# Editing a minibinder against a MerR-type protein from Pediococcus argentinicus

The target was a protein from Pediococcus argentinicus containing a MerR-type helix-turn-helix domain, and the sequence used may cover only that domain.

Target sequence: MFTIGELSKLTGLAVGTIRFYESKGILSATGRDNNNNRYYDDDTRAWAKFIVYLRETGMSINDIKDYKALLDQGEKTIPQRIEILNTQKAKVYQQIEAKQEQIRALDHKIERYQSGSTKHV

Starting minibinder, 71 residues: MTKDEIAEVLFTGDTAAITYGRKNGPDDPAVIAKGAEIKEAFMKIARKAYRELGIKVTSKTTFNQLVALLI

Backbone model:
């Protein structure tokens, strides 16, 4: 069991981010102790870490909410969750293609300079 | 800018700092400091956006305080 501070350290999420995710139903504290302090189990830590990875792909907060709602319904929603992840994967592939095109543009400019075909920048 | 857009700005900054730390050494003080600089850049955008909505924030308003205004 983890405090909010321990969860923050283990996941890298700021405490404010954890509280915001709780307010949106994206995370849930496992319970509260006798002093009304939230505590979190290891399944919550693993899910919070996965949210970090989903955010790194550019997945919006609203899409993560939709994913969480499906996750809470159990195994029957696995196909729908896979579709969300495949959609996000396609967006990441588009970013890779855009970066590769940028590299090709730089290569073309370097080739022009090396051939002496340009008179300015 | 809407509160939803401010949320996306703030959490993009938080995630960028996490990604930078993980890739460059999360326990290195210089890496931690650079991650904080990355996050601060996004916080400045968020503070300006809050002020345009009429919400009072200062340069000293922390990340957690900026996020709390979204709850």
């Amino acid at each position: 069991m983890f405090t909010i501070g321990e969860l923050s350290k283990l996941t890298g999420l700021a405490v404010g981010t954890i509280r915001f995710y709780e307010s949106k139903g994206i995370l849930s504290a496992t319970g509260r102790d006798n002093n009304n302090n939230r505590y979190y189990d290891d399944d919550t830590r693993a899910w919070a870490k996965f949210i970090v990875y989903l955010r790194e792909t550019g997945m919006s907060i609203n899409d993560i909410k939709d994913y969480k709602a499906l996750l809470d319904q159990g195994e029957k929603t696995i196909p729908q969750r896979i579709e969300i992840l495949n959609t996000q994967k396609a967006k990441v592939y588009q970013q890779i293609e855009a970066k590769q095109e940028q590299i090709r543009a730089l290569d073309h400019k370097i080739e022009r300079y090396q051939s002496g075909s340009t008179k300015h920048v | 800018m809407t509160k939803d857009e401010i949320a996306e700005v703030l959490f993009t900054g938080d995630t960028a700092a996490i990604t930078y730390g993980r890739k460059n050494g999360p326990d290195d003080p210089a890496v931690i400091a650079k991650g904080a600089e990355i996050k601060e850049a996004f916080m400045k955008i968020a503070r300006k956006a809050y002020r345009e909505l009429g919400i009072k924030v200062t340069s000293k308003t922390t990340f957690n305080q900026l996020v709390a205004l979204l709850i």

The site was mostly helical, spanning target residues from T11 to K24 and from K49 to I61, with G12, L13, A14 and S60 in loops. The binder faced it with helices 1 and 3. All structures and binding outcomes here were computed, not measured. Each edit was made to the binder and compared with the current lead, which at first was the starting design.

## Q65E

Q65, in helix 3, had no consistent contact with the target. Against the current lead, Q65E was predicted to bind about equally well, and it was not kept. The glutamate also found no steady partner, which probably explains why the added charge mattered little.

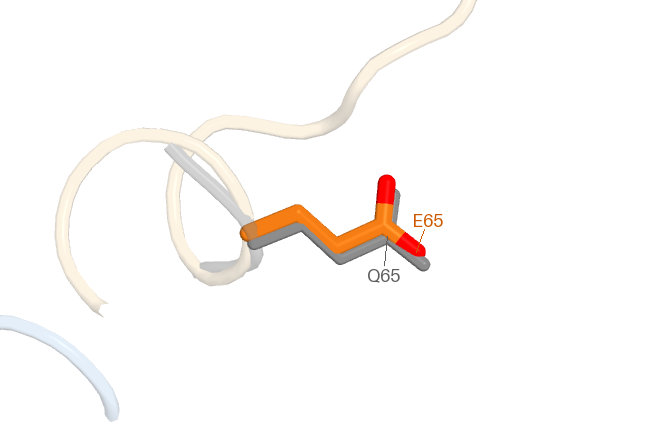
Q65E, with the old side chain gray and the new one orange; target residues, blue in these close-ups, were too distant to draw. Only one of the repeated predictions is pictured each time, with dashes for its possible hydrogen bonds; the text counts only contacts that most of the models share.

## R22M

R22, in helix 1, formed a salt bridge with target E56. Introducing R22M brought a decline in predicted binding. Methionine only grazed target K49 and Y53. It is long but uncharged, so the lost ion pair was the likely cost.

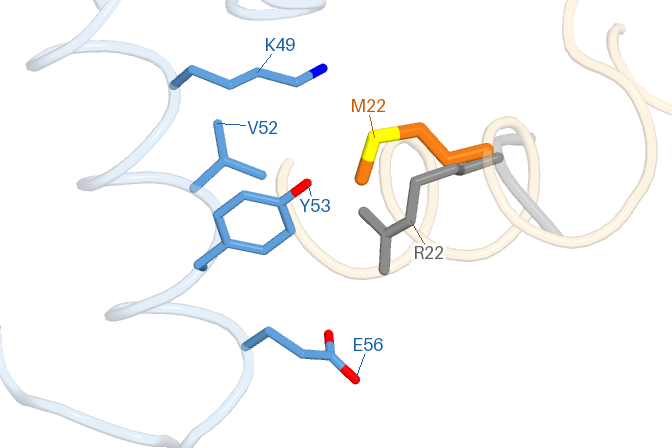
R22M with target K49, V52, Y53 and E56.

## F11E

F11, in helix 1, rested against target T17, F20 and I61. The expectation from modelling was that F11E would weaken binding greatly. No reliable bound arrangement emerged. Swapping an aromatic ring for a carboxylate probably removed central packing and put a charge against a largely nonpolar patch.

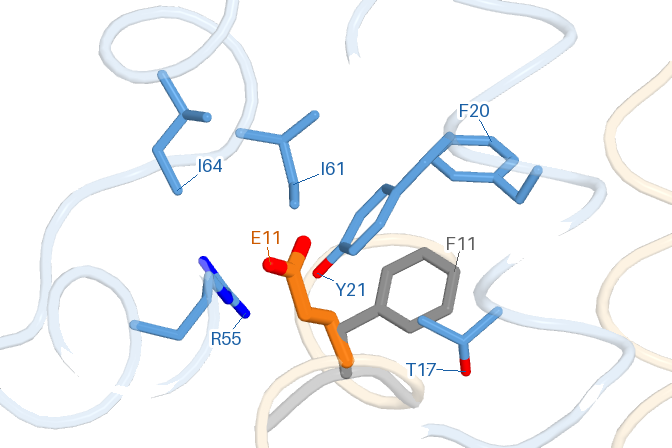
F11E laid onto the earlier design's pose, with target T17, F20, Y21, R55, I61 and I64.

## L70N

L70, in helix 3, lay against target F20. The computed call for L70N was worse binding. Asparagine still reached F20, but a polar amide is presumably a poorer partner for an aromatic ring than leucine's hydrocarbon branches.

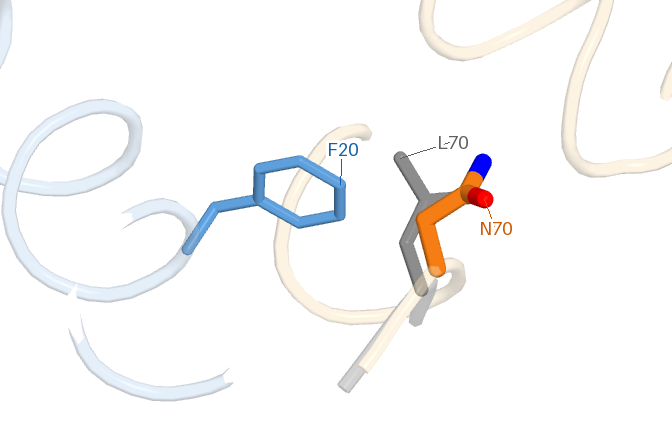
L70N with target F20.

## T19S

T19, in helix 1, made a hydrogen bond to target E56. Versus the current lead, T19S was modelled to bind about as well, and the lead stayed unchanged. Serine touched E56 without the hydrogen bond, suggesting that neither this bond nor threonine's methyl group contributed much.

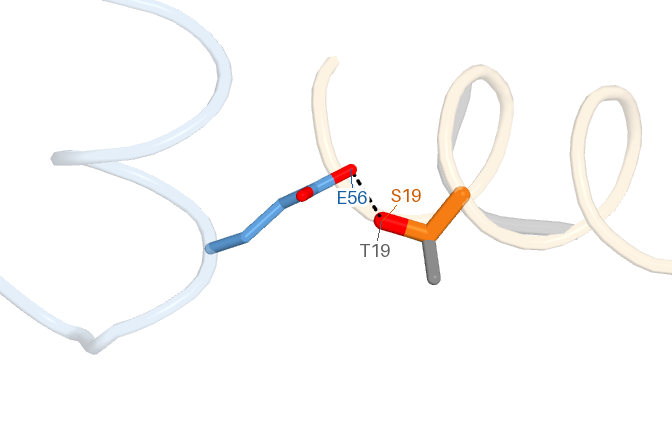
T19S with target E56.

## I18T

I18, in helix 1, nestled against target G12, L13 and V52. The I18T variant showed reduced predicted binding. Threonine kept only a faint contact with G12, and binder D14 lost its hydrogen bond to target T17. The smaller, more polar side chain probably underfilled this nonpolar spot.

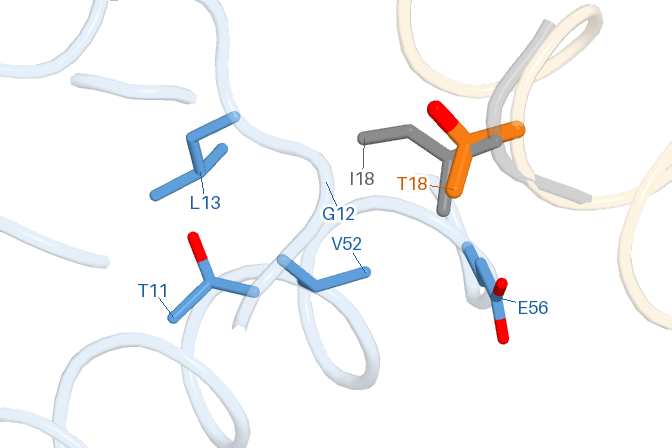
I18T with target T11, G12, L13, V52 and E56.

## L70A

This design returned to L70, the helix 3 leucine beside target F20. When L70A was compared with the current lead, its predicted binding was far worse. The model could not place the binder with confidence. Asparagine had at least reached the ring, whereas alanine's methyl group was probably too short to cover it.

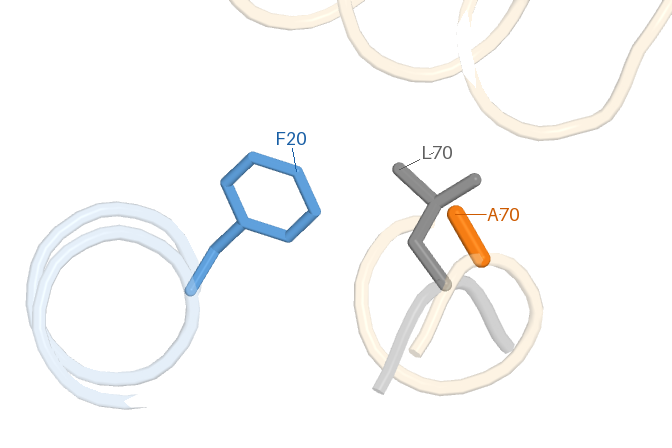
L70A with target F20.

## I71F

I71, in the loop ending the binder, contacted target F20 and S23. Introducing I71F lowered predicted binding. Phenylalanine kept both partners. Elsewhere, binder D14 gained a hydrogen bond to the backbone of target A14 and binder R22 met target Y53, while binder N64 lost its packing against target G16. The bulky ring may have shifted the binder, but these mixed changes did not clearly explain the result.

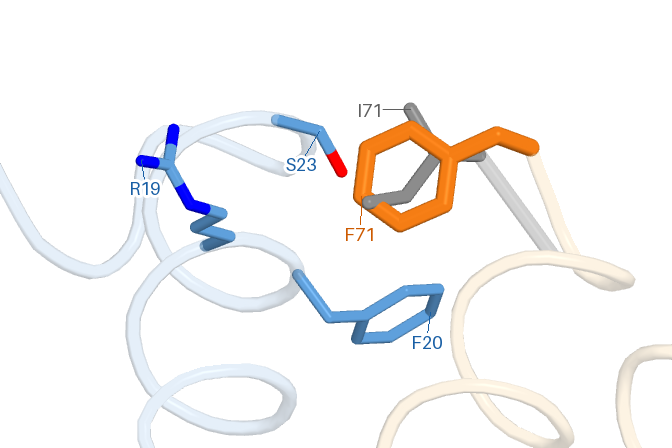
I71F with target R19, F20 and S23.

## N64Q

N64, in helix 3, sat against target G16 and hydrogen-bonded to its backbone. Modelling suggested that N64Q would weaken binding. Glutamine merely brushed target V15 and G16, and binder V67 lost contact with G16, although binder D14 gained a hydrogen bond to the backbone of target A14. Glycine allows a close approach, and the longer amide probably did not fit there.

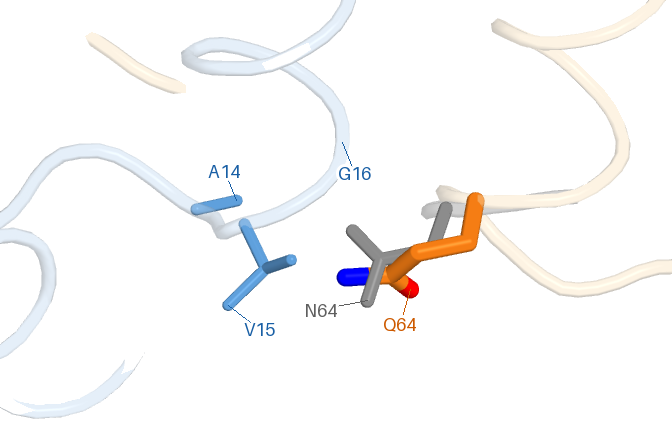
N64Q with target A14, V15 and G16.

## E8R

E8, in helix 1, formed a salt bridge with target R55, touched target S60 and hydrogen-bonded to the backbone of target I61. For E8R, the computed verdict was much worse binding. No trustworthy complex was obtained. Arginine would face a like charge at R55 and could not replace the carboxylate as a hydrogen-bond acceptor, so both effects probably contributed.

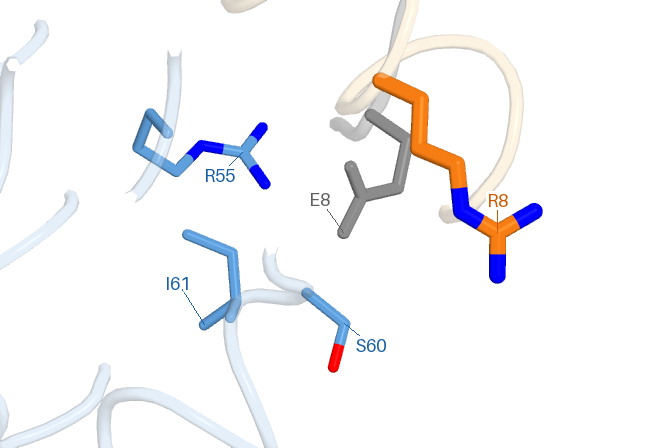
E8R with target R55, S60 and I61.

## R22Q

This design revisited helix 1 residue R22 and its salt bridge to target E56. Relative to the current lead, R22Q was predicted to bind less well. Glutamine made only glancing contacts with target T11 and K49. With methionine and glutamine both falling short, the position appeared to need positive charge in addition to length or polarity.

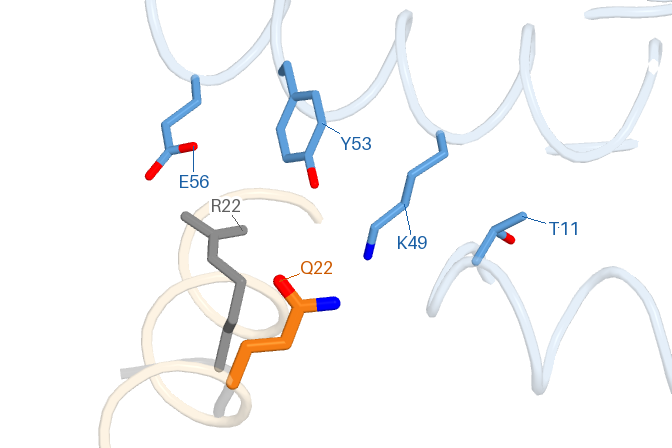
R22Q with target T11, K49, Y53 and E56.

## L70E

L70, the helix 3 partner of target F20, was next changed to glutamate. The L70E variant showed weaker computed binding. Like asparagine, glutamate maintained contact with the ring. The three replacements together suggested that bulk preserved part of the interaction, while bulk with nonpolar character served best.

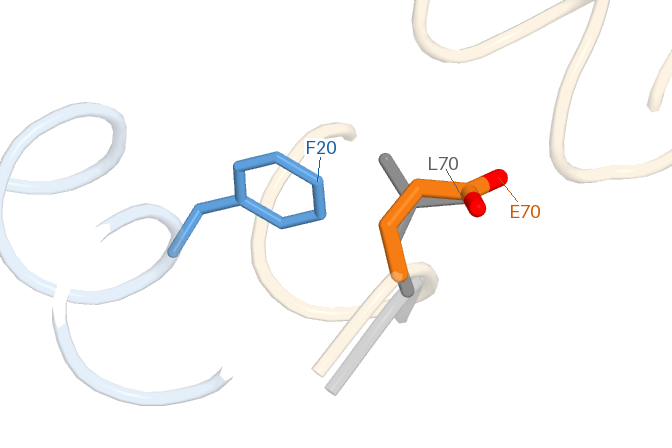
L70E with target F20.

## T12D

T12, in helix 1, only skimmed target R55. Set against the current lead, T12D was predicted to bind better, and it became the new lead. Aspartate formed a salt bridge with R55. Binder E8 added a hydrogen bond to R55 involving backbone, and binder D14 gained one to the backbone of target A14. Turning a marginal contact into an ion pair was the likely benefit.

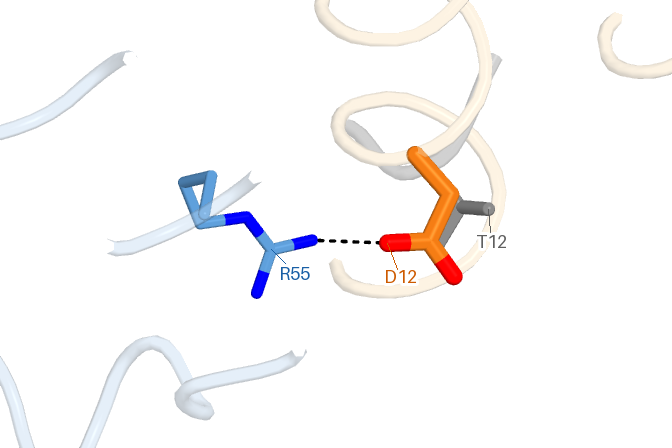
T12D with target R55.

## D12K

In the current lead, D12 of helix 1 was paired with target R55. Introducing D12K produced a steep fall in predicted binding, so aspartate stayed. Lysine scarcely met R55, and the added hydrogen bond from binder E8 disappeared. The order of aspartate, then threonine, then lysine fitted a simple electrostatic preference beside the target's arginine.

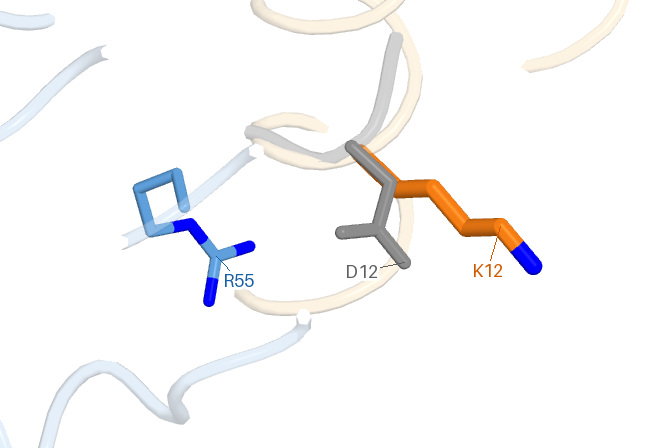
D12K with target R55.

## D14E

D14, in helix 1, hydrogen-bonded to target T17 and the backbone of target A14. The prediction was that D14E would strengthen binding greatly, and it joined T12D in the current lead. Glutamate retained both bonds and added packing against target L13 and T17, although binder E8 lost packing with target I61 and binder I18 with L13. The extra methylene probably let the side chain lie along the surface while still reaching its polar partners.

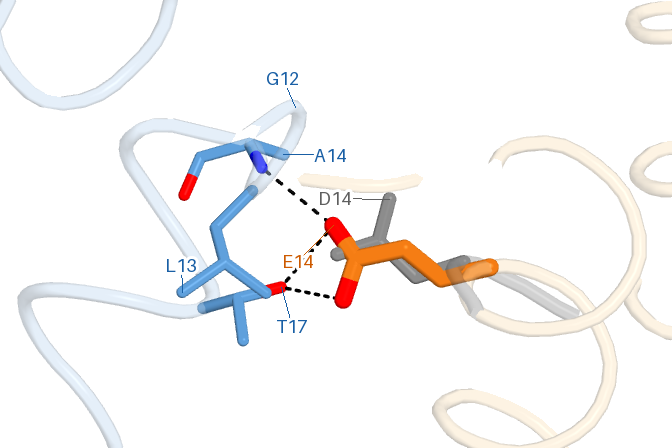
D14E with target G12, L13, A14 and T17.

## E14Q

E14, in helix 1, lay against target L13 and T17 and hydrogen-bonded to T17 and the A14 backbone. The computed call for E14Q was little difference, so glutamate was retained. Glutamine reproduced these contacts, while binder E8 regained packing with target I61 and binder F11 reached target Y21. Length and hydrogen bonding therefore seemed to matter more here than charge.

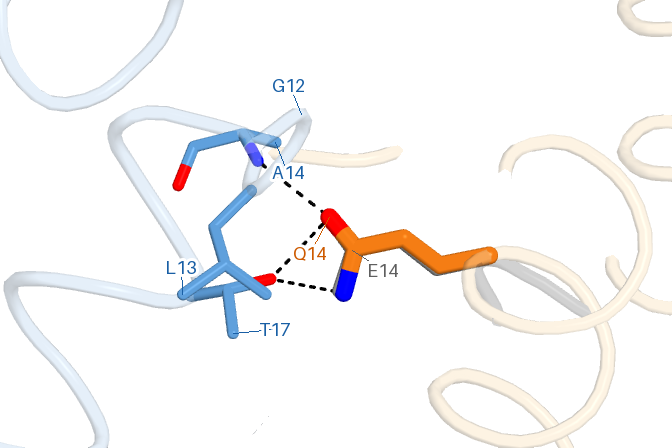
E14Q with target G12, L13, A14 and T17.

## I71V

In the current lead, the terminal loop residue I71 touched target R19, F20 and S23. Against that design, I71V was predicted to bind about equally well and was not adopted. Valine made only light contact with F20 and S23. This end of the interface apparently tolerated a smaller side chain more readily than the larger phenylalanine.

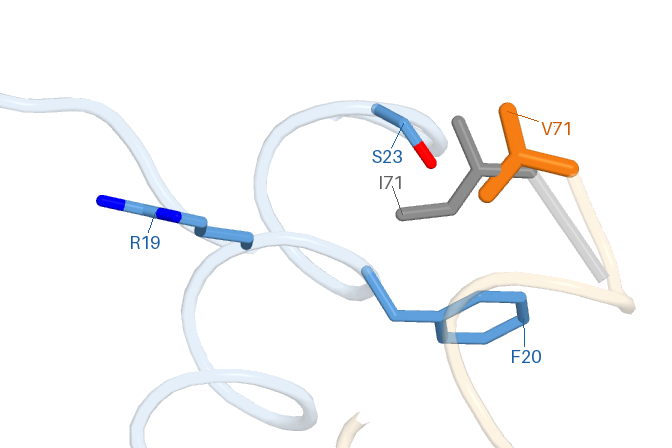
I71V with target R19, F20 and S23.

## The final design

The best design overall was T12D+D14E. It was predicted to bind far better than the starting design, and its interface was modelled with confidence.

Final sequence: MTKDEIAEVLFDGETAAITYGRKNGPDDPAVIAKGAEIKEAFMKIARKAYRELGIKVTSKTTFNQLVALLI

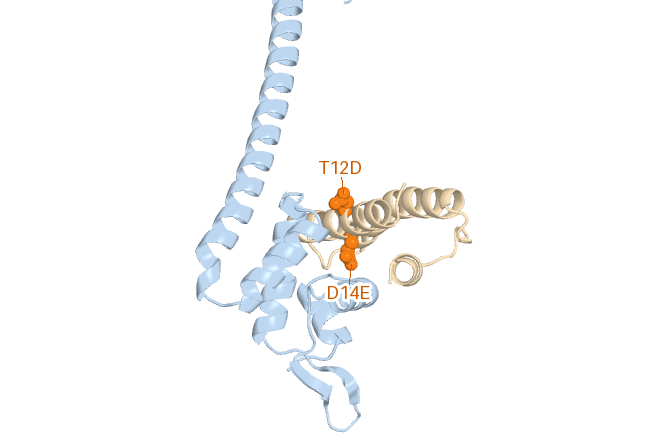
The final complex, with the target pale blue, the binder pale orange and the side chains changed by T12D+D14E as orange spheres.

## What this target wants from a binder

The predictions favored complementary charges at target R55 and E56. Acidic side chains at binder positions 8 and 12 paired with R55, and a positive charge at either was very costly. Binder R22 paired with E56 and outperformed both neutral replacements, even though it lay near the like charge of target K49 in the final model.

They also favored substantial nonpolar side chains: binder F11 against target T17, F20 and I61, binder L70 against target F20, and binder I18 against target G12 and V52. Polar, charged or much smaller residues are best avoided at these positions.

Near the target's backbone, the models preferred a particular reach. Binder position 14 did best with the length of glutamate or glutamine beside target L13, A14 and T17, whereas position 64 did better with the shorter asparagine at target G16. Binder positions 19, 65 and 71 tolerated serine, glutamate and valine respectively, but the predictions argued against a bulky aromatic ring at 71.